# A nanobody against the amidase domain of Drosophila PGRP-LB

The surface covered by this nanobody (VHH) was formed largely by a helix and its neighbouring loops, with nonpolar side chains lying among charged ones and histidines. It belonged to the amidase domain of peptidoglycan-recognition protein LB from Drosophila melanogaster.

Target sequence: APYVIIHHSYMPAVCYSTPDCMKSMRDMQDFHQLERGWNDIGYSFGIGGDGMIYTGRGFNVIGAHAPKYNDKSVGIVLIGDWRTELPPKQMLDAAKNLIAFGVFKGYIDPAYKLLGHRQVRDTECPG

Starting nanobody: EVQLVESGGGLVQAGGSLRLSCAASGFTFSRSLMGWYRQAPGKQRVVVASIWSTGSTNYPDSVKGRFTISRDNAKNTVYLQMNSLKPEDTAVYYCAKTEGLDDPYNHWGQGTQVTVSS

Predicted structure:
């Protein structure tokens, strides 16, 4: 995939344990399946405040997280609301490690472009 | 059109309790993700509770164990029970319906002021 797209959730709030983060991933999956009628959670992976990586659709299934980019990107959601502050270091490290693993395994183009969700939706950006 | 109307705010002493209500209309309430946010002066709105159509709930650590979100699908109403209130809980509380999990265009009510005195 030539693109990696970083998302964050407004809901649910950040989780800091494996049981809570698994619950958050299931809540997001249920939302996408029940309200949106999708087959699965829209993101490829989720990252919890515990610094763990949670599989959504994975690398091999086209996501539903960014119109026009789904078939050419990996979508990663940083669980929590990160509009005004950086995620904890463990979350940033997990994202970097996941991308590096994807590049090593050939799922992510070595020359990939890293984009935020706003950049791909052409939504308003403060400033 | 989506309408959300909060009520139940007010002045309360530290350690006290309040129950907020949010009357909802203009969408299929029983299938919707609903939440409560709060905004203290000079701060961003932050989520303090969410409730999914499945009945599952989520809370940040700052209010976990003190706040309880619930919903009544027959009345199209979402509630926030706030116990053991602290001065730090002083804020305008907003009921919210989200269009998507990372969508910056959530639907909001007009808010209800909660003031916790020491």
């Amino acid at each position: 995939a030539p693109y990696v797209i970083i998302h964050h959730s407004y809901m649910p709030a950040v989780c800091y344990s494996t049981p809570d983060c698994m619950k958050s991933m299931r809540d997001m999956q249920d939302f996408h399946q029940l309200e949106r009628g999708w087959n699965d959670i829209g993101y490829s992976f989720g990252i919890g405040g515990d610094g763990m990586i949670y599989t959504g659709r994975g690398f091999n299934v086209i996501g539903a997280h960014a119109p026009k980019y789904n078939d050419k990107s990996v979508g990663i959601v940083l669980i929590g609301d990160w509009r005004t502050e950086l995620p904890p270091k463990q979350m940033l490290d997990a994202a970097k490690n996941l991308i590096a693993f994807g590049v090593f395994k050939g799922y992510i183009d070595p020359a990939y472009k890293l984009l935020g969700h706003r950049q791909v939706r052409d939504t308003e950006c403060p400033g | 059109e989506v309408q959300l109307v909060e009520s139940g705010g007010g002045l309360v002493q530290a350690g006290g309790s309040l129950r907020l209500s949010c009357a909802a209309s203009g969408f299929t309430f029983s299938r919707s993700l609903m939440g409560w946010y709060r905004q203290a002066p000079g701060k961003q709105r932050v989520v303090v509770a969410s409730i999914w159509s499945t009945g599952s709930t989520n809370y940040p650590d700052s209010v976990k164990g003190r706040f309880t979100i619930s919903r009544d699908n027959a009345k199209n109403t979402v509630y926030l029970q706030m116990n053991s209130l602290k001065p730090e809980d002083t804020a305008v509380y907003y009921c919210a319906k989200t269009e998507g999990l990372d969508d910056p265009y959530n639907h909001w009510g007009q808010g209800t002021q909660v003031t916790v005195s020491s």

All structures and changes in binding described here were predicted, not measured. Residues are numbered sequentially along each chain, without an antibody numbering scheme. Each trial made one mutation in the parent, the best nanobody so far.

## CDR3 and CDR2 along the target's Tyr10 loop

The first trial changed Pro104 to Leu in CDR3, where the proline rested against target Tyr10. The modelled interface improved slightly, and Leu104 was carried forward. Leucine kept that contact, perhaps fitting the aromatic ring a little better, and framework Gln44 gained contact with target Arg83.

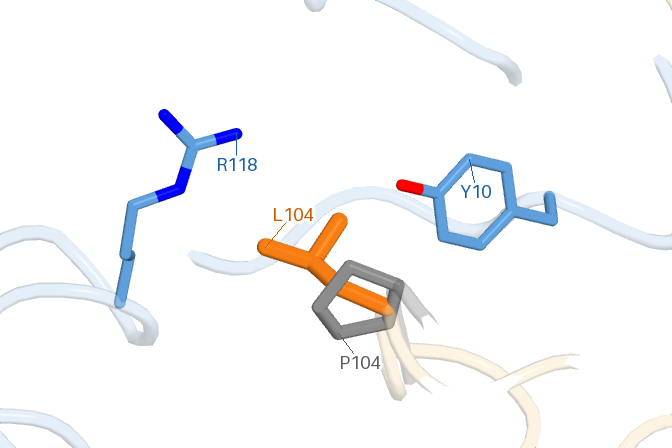
Pro104 to Leu beside Tyr10 and Arg118, with the old side chain gray, the new one orange and target residues blue. Only one of the repeated predictions is pictured each time, with dashes for its possible hydrogen bonds; the text counts only contacts that most of the models share.

Trp52 to Tyr altered a CDR2 ring that lay against target Met11, Pro12, Asp27, Met28 and Phe31. The mutant underperformed in silico. Tyrosine could not be placed reliably, but its smaller ring may have been unable to span this mostly nonpolar patch.

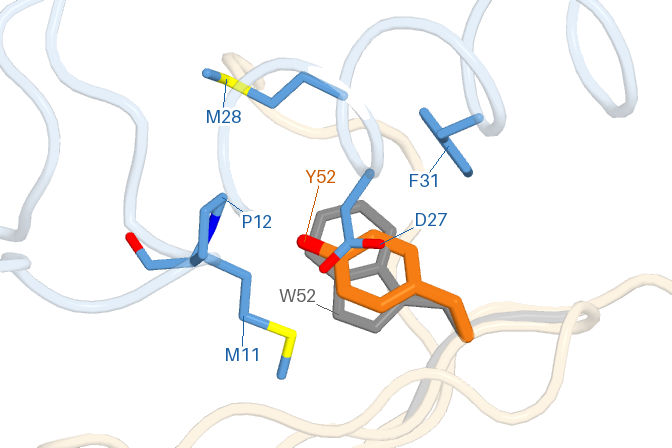
Trp52 to Tyr, with target Met11, Pro12, Asp27, Met28 and Phe31.

Leu104 to Val shortened the side chain on target Tyr10. The modelled interaction was essentially unchanged, so leucine stayed. Valine touched target Tyr10 and Arg118, while binder Gln44 left target Arg83 and Thr84. Either aliphatic residue seemed adequate.

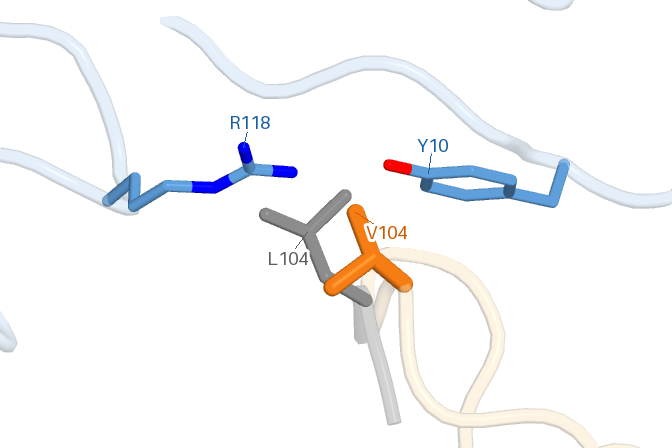
Leu104 to Val, with target Tyr10 and Arg118.

## CDR3 near the target's arginines and CDR2 on its helix

Tyr105 to Arg replaced a CDR3 ring lying against target Arg121. The mutant was expected to be a stronger binder and became the parent. Arginine kept the contact despite bringing positive charges together. Guanidinium groups can stack, but the contacts alone did not explain the gain.

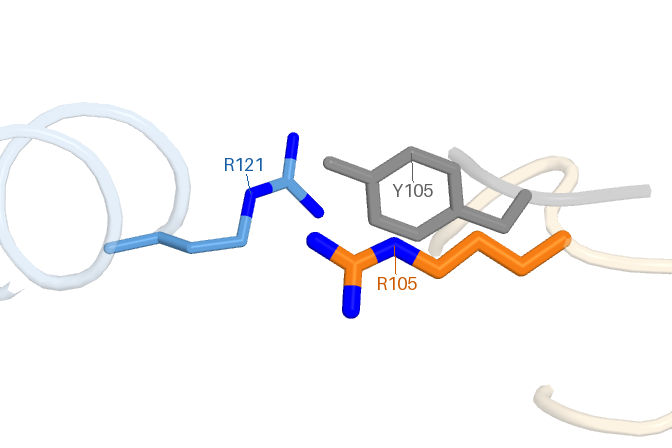
Tyr105 to Arg, with target Arg121.

Glu99 to Asp shortened a CDR3 residue whose backbone hydrogen-bonded to target Arg36. The modelled interaction got weaker. That bond survived, but the carboxylate now sat near target Glu35, which probably repelled it.

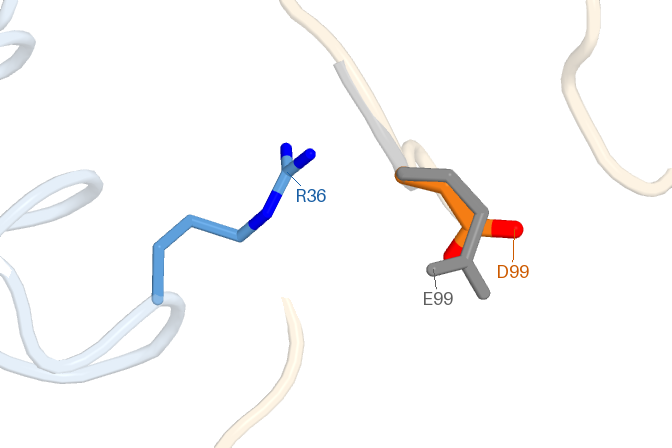
Glu99 to Asp, with target Arg36.

Trp52 to Phe replaced the indole that, in this parent, covered target Met11, Pro12, Asp27 and Phe31. The calculation disfavored it. Phenylalanine reached only Asp27 and Phe31, suggesting that the larger ring was needed to bridge the target's helix and loop.

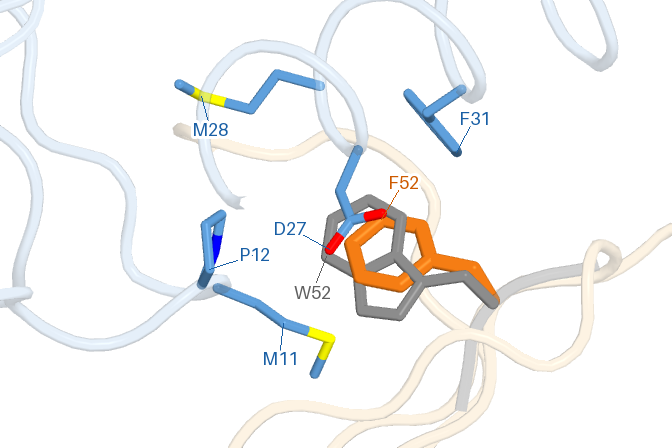
Trp52 to Phe, with target Met11, Pro12, Asp27, Met28 and Phe31.

Glu99 to Trp put a bulky ring on the residue bonded through its backbone to target Arg36. The modelled interface deteriorated. The bond persisted, but binder Leu101 lost its main-chain hydrogen bond with target Tyr10, so the bulk may have displaced CDR3.

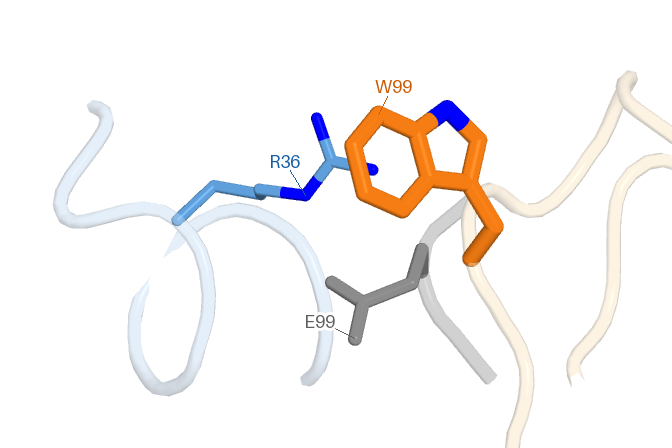
Glu99 to Trp, with target Arg36.

## The histidine cluster and the helix beside it

Asp102 to His changed a CDR3 residue that hydrogen-bonded to target His7 and Tyr43 and touched His117. It performed about like the parent in silico and was not retained. Histidine contacted target His7 and bonded to Tyr43 and the His65 backbone, apparently an even exchange of polar contacts.

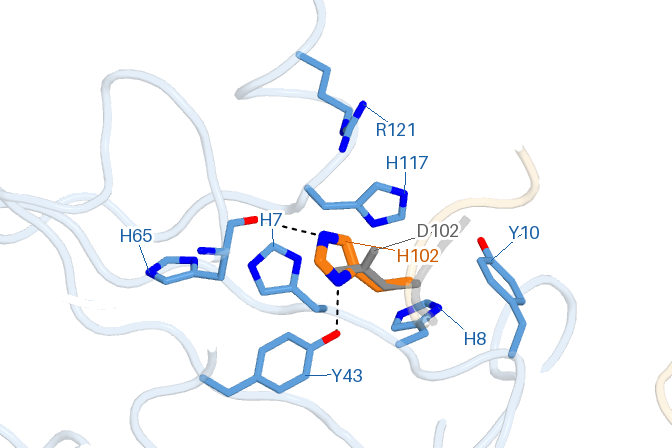
Asp102 to His, with target residues including His7, Tyr43, His65 and His117.

In CDR1, Ser32 to Lys lengthened a residue that only grazed target Glu35. The calculation showed no clear preference, and serine stayed. Lysine lay against the glutamate without forming a salt bridge, which may be why the opposite charge added little.

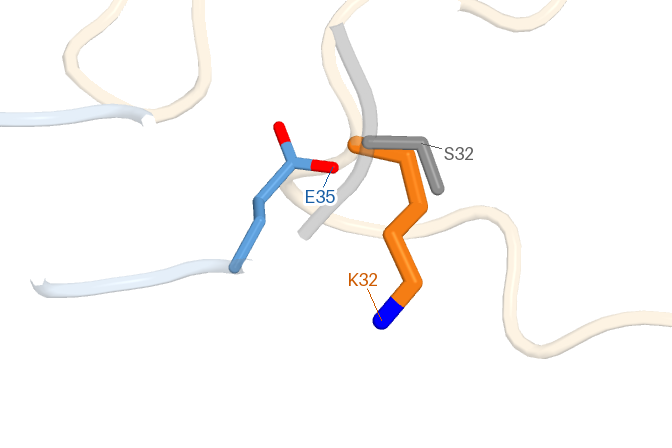
Ser32 to Lys, with target Glu35.

Leu101 to Ile moved the branch point of a CDR3 residue that nestled against target Met28 and Phe31 and paired its backbone with Tyr10. The modelled interaction probably got weaker. Isoleucine kept these contacts, but binder Asp102 lost its bond to target His7; branching near the backbone may have nudged the loop.

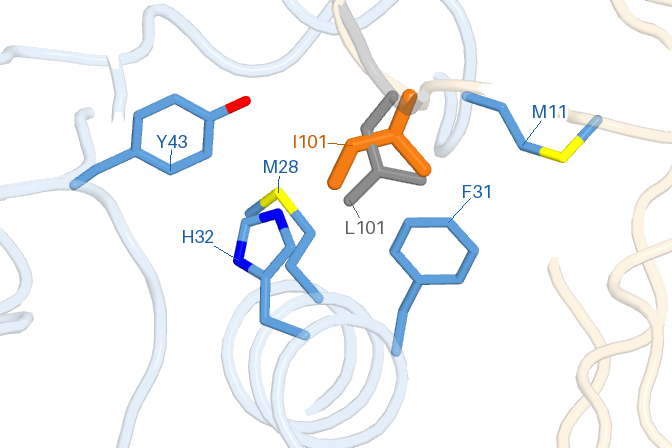
Leu101 to Ile, with target Met11, Met28, Phe31, His32 and Tyr43.

Thr98 to Val removed a CDR3 hydroxyl at the fringe of target Met11, Phe31 and Glu35. The modelled interface was about as good as before, and threonine remained. Valine sat closer against Met11, evidently to little benefit.

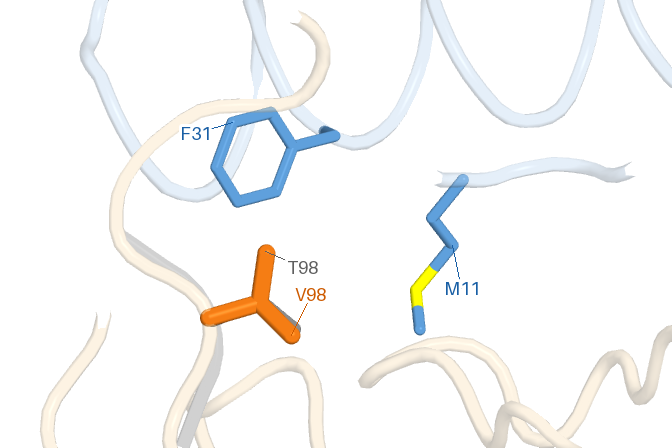
Thr98 to Val, with target Met11 and Phe31.

Leu101 to Trp enlarged the side chain seated on target Met28 and Phe31. This mutant was expected to be a much weaker binder. No dependable arrangement emerged for it. Together with the isoleucine trial, the result suggested a space suited to leucine's size and shape.

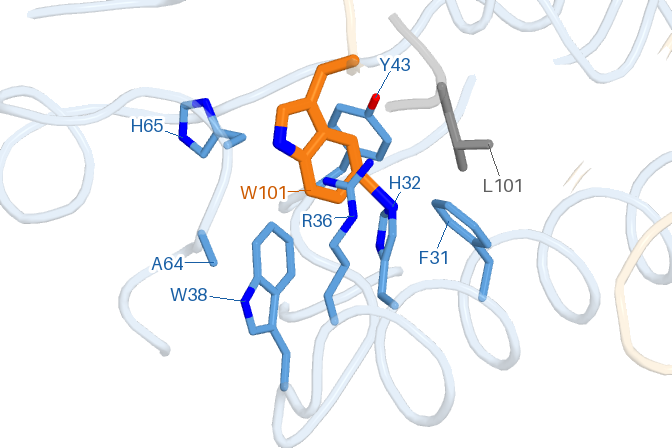
Leu101 to Trp, with target residues including Phe31, His32, Trp38 and Tyr43.

## CDR3 around target Arg121

Arg105 to Trp returned an aromatic ring to the position against target Arg121. The modelled interface deteriorated sharply. Tryptophan kept that contact, but hydrogen bonds from binder Glu99 to target Arg36 and from binder Asp102 to target Tyr43 disappeared. Since tyrosine had also trailed arginine, a flexible polar chain may have suited this site better than a ring.

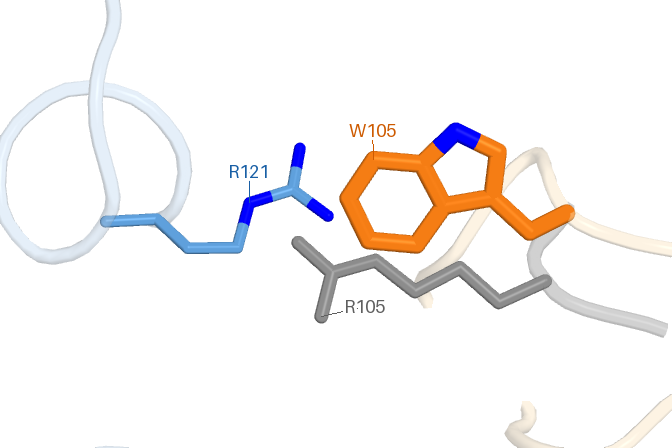
Arg105 to Trp, with target Arg121.

Asp103 to Trp enlarged a residue in marginal contact with target Tyr10 and Arg121. It underperformed in silico. The indole lay against target Arg121, Asp122 and Glu124, but binder Asp102 lost its bond to target Tyr43 and approached the like-charged Glu124. Those costs plausibly outweighed the added packing.

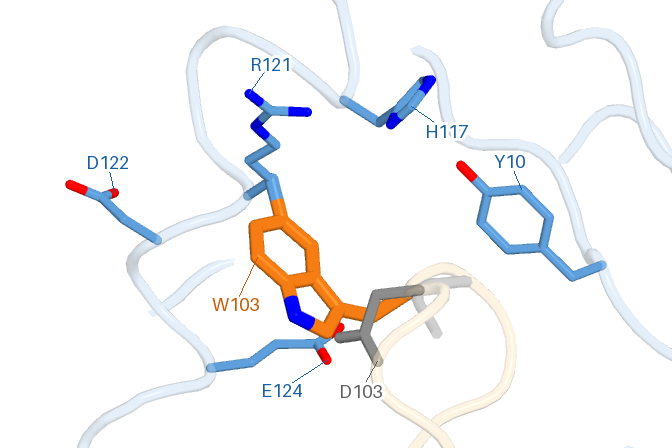
Asp103 to Trp, with target Tyr10, His117, Arg121, Asp122 and Glu124.

## CDR1 and CDR2 along the acidic helix face

Leu33 to Tyr changed a CDR1 residue that touched target Met11 and Phe31 and bonded through its backbone to Glu35. The mutation was disfavored by the calculation. Tyrosine bonded to the backbone of target Asp30 and touched Phe31 and Glu35, but both it and binder Tyr37 lost contact with target Met11. The ring was probably too large to settle where leucine had.

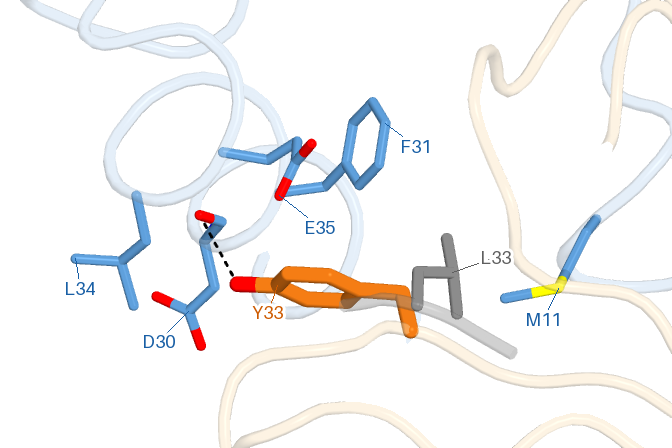
Leu33 to Tyr, with target Met11, Asp30, Phe31, Leu34 and Glu35.

Trp52 to Arg put a positive charge where the indole met target Met11, Pro12, Asp27 and Phe31. The modelled interaction got far weaker. Arginine's placement was uncertain; presumably any attraction to Asp27 could not replace a broad nonpolar face.

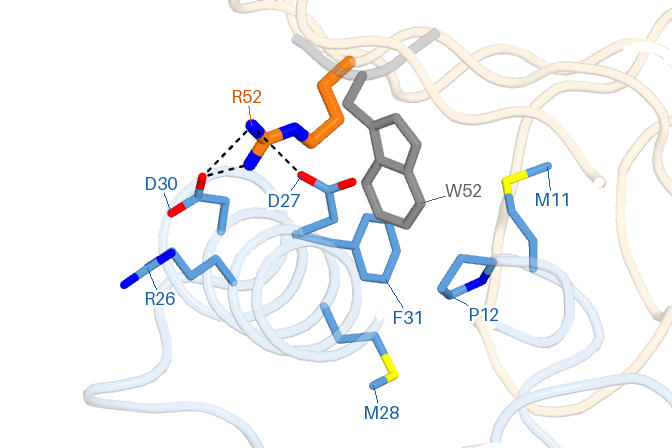
Trp52 to Arg, with target residues including Met11, Pro12, Asp27 and Phe31.

Thr54 to Tyr enlarged a CDR2 residue resting on target Asp30. The calculation strongly disfavored it. Tyrosine kept that contact and hydrogen-bonded to target Asp27, but binder Trp52 lost target Met11, and CDR3 lost bonds to target Arg36 and His7. Accommodating the ring may have shifted the whole nanobody.

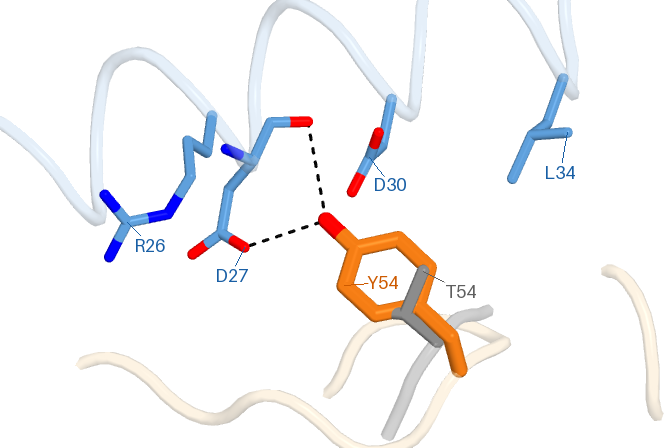
Thr54 to Tyr, with target Arg26, Asp27, Asp30 and Leu34.

Leu33 to Gly removed the side chain lying on target Met11 and Phe31. Predicted binding hardly changed, and the parent was kept. Glycine only brushed target Met11 and Glu35, while framework contacts appeared, including binder Val47 on Met11. Either leucine had contributed little or these contacts compensated.

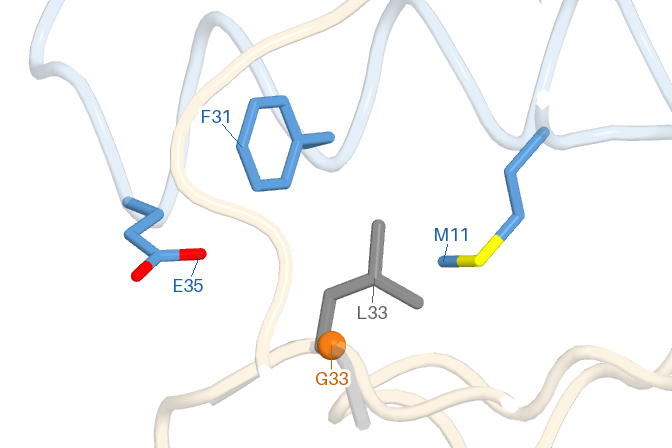
Leu33 to Gly, with target Met11, Phe31 and Glu35.

Leu33 to Thr placed a small polar side chain where leucine touched target Met11 and Phe31, beside its backbone bond to Glu35. The mutant far outperformed the parent in silico and replaced it. Threonine preserved those contacts and added a side-chain hydrogen bond to Glu35. Binder Ser53 also bonded to that glutamate, and binder Trp52 to target Asp27. Threonine likely suited this boundary by offering a methyl group to the nonpolar patch and a hydroxyl to the acid.

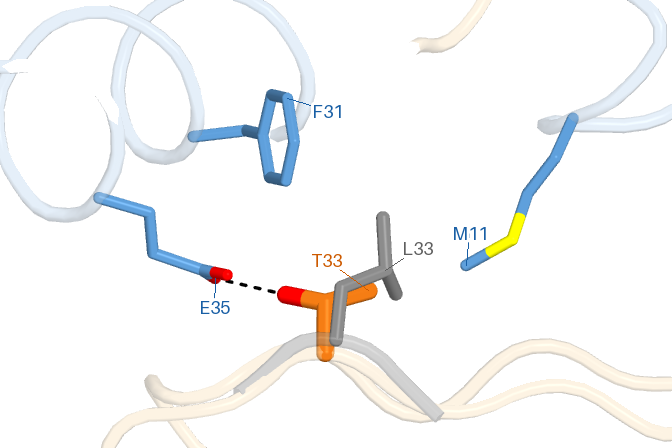
Leu33 to Thr, with target Met11, Phe31 and Glu35.

## The interface as a whole

The best design combined Leu33 to Thr, Pro104 to Leu and Tyr105 to Arg. Its interface was confidently modelled, and it was expected to be a much stronger binder than the starting nanobody.

Final nanobody: EVQLVESGGGLVQAGGSLRLSCAASGFTFSRSTMGWYRQAPGKQRVVVASIWSTGSTNYPDSVKGRFTISRDNAKNTVYLQMNSLKPEDTAVYYCAKTEGLDDLRNHWGQGTQVTVSS

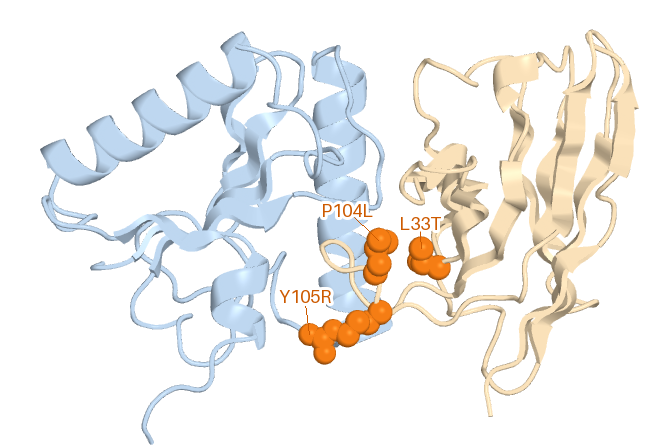
The final complex, with the target pale blue, the binder pale orange and the side chains that differ from the start as orange spheres.

The predictions favored a binder that covered target Met11 and Phe31 while hydrogen-bonding to the flanking acids, Asp27 and Glu35. On the nanobody, that meant the broad ring of Trp52, the small hydroxyl-bearing Thr33, and Leu101 with its backbone paired to target Tyr10. They also favored an aliphatic residue at binder position 104, arginine over aromatics at 105, and glutamate over aspartate at 99. Position 102 accepted aspartate or histidine, and the mutations tried at 32 and 98 made little difference.

The changes to avoid, by these predictions, were replacing Trp52 and introducing large aromatic rings at binder positions 33, 54, 99, 101, 103 or 105. Even where such a ring made new contacts, established ones were lost elsewhere in the modelled interface.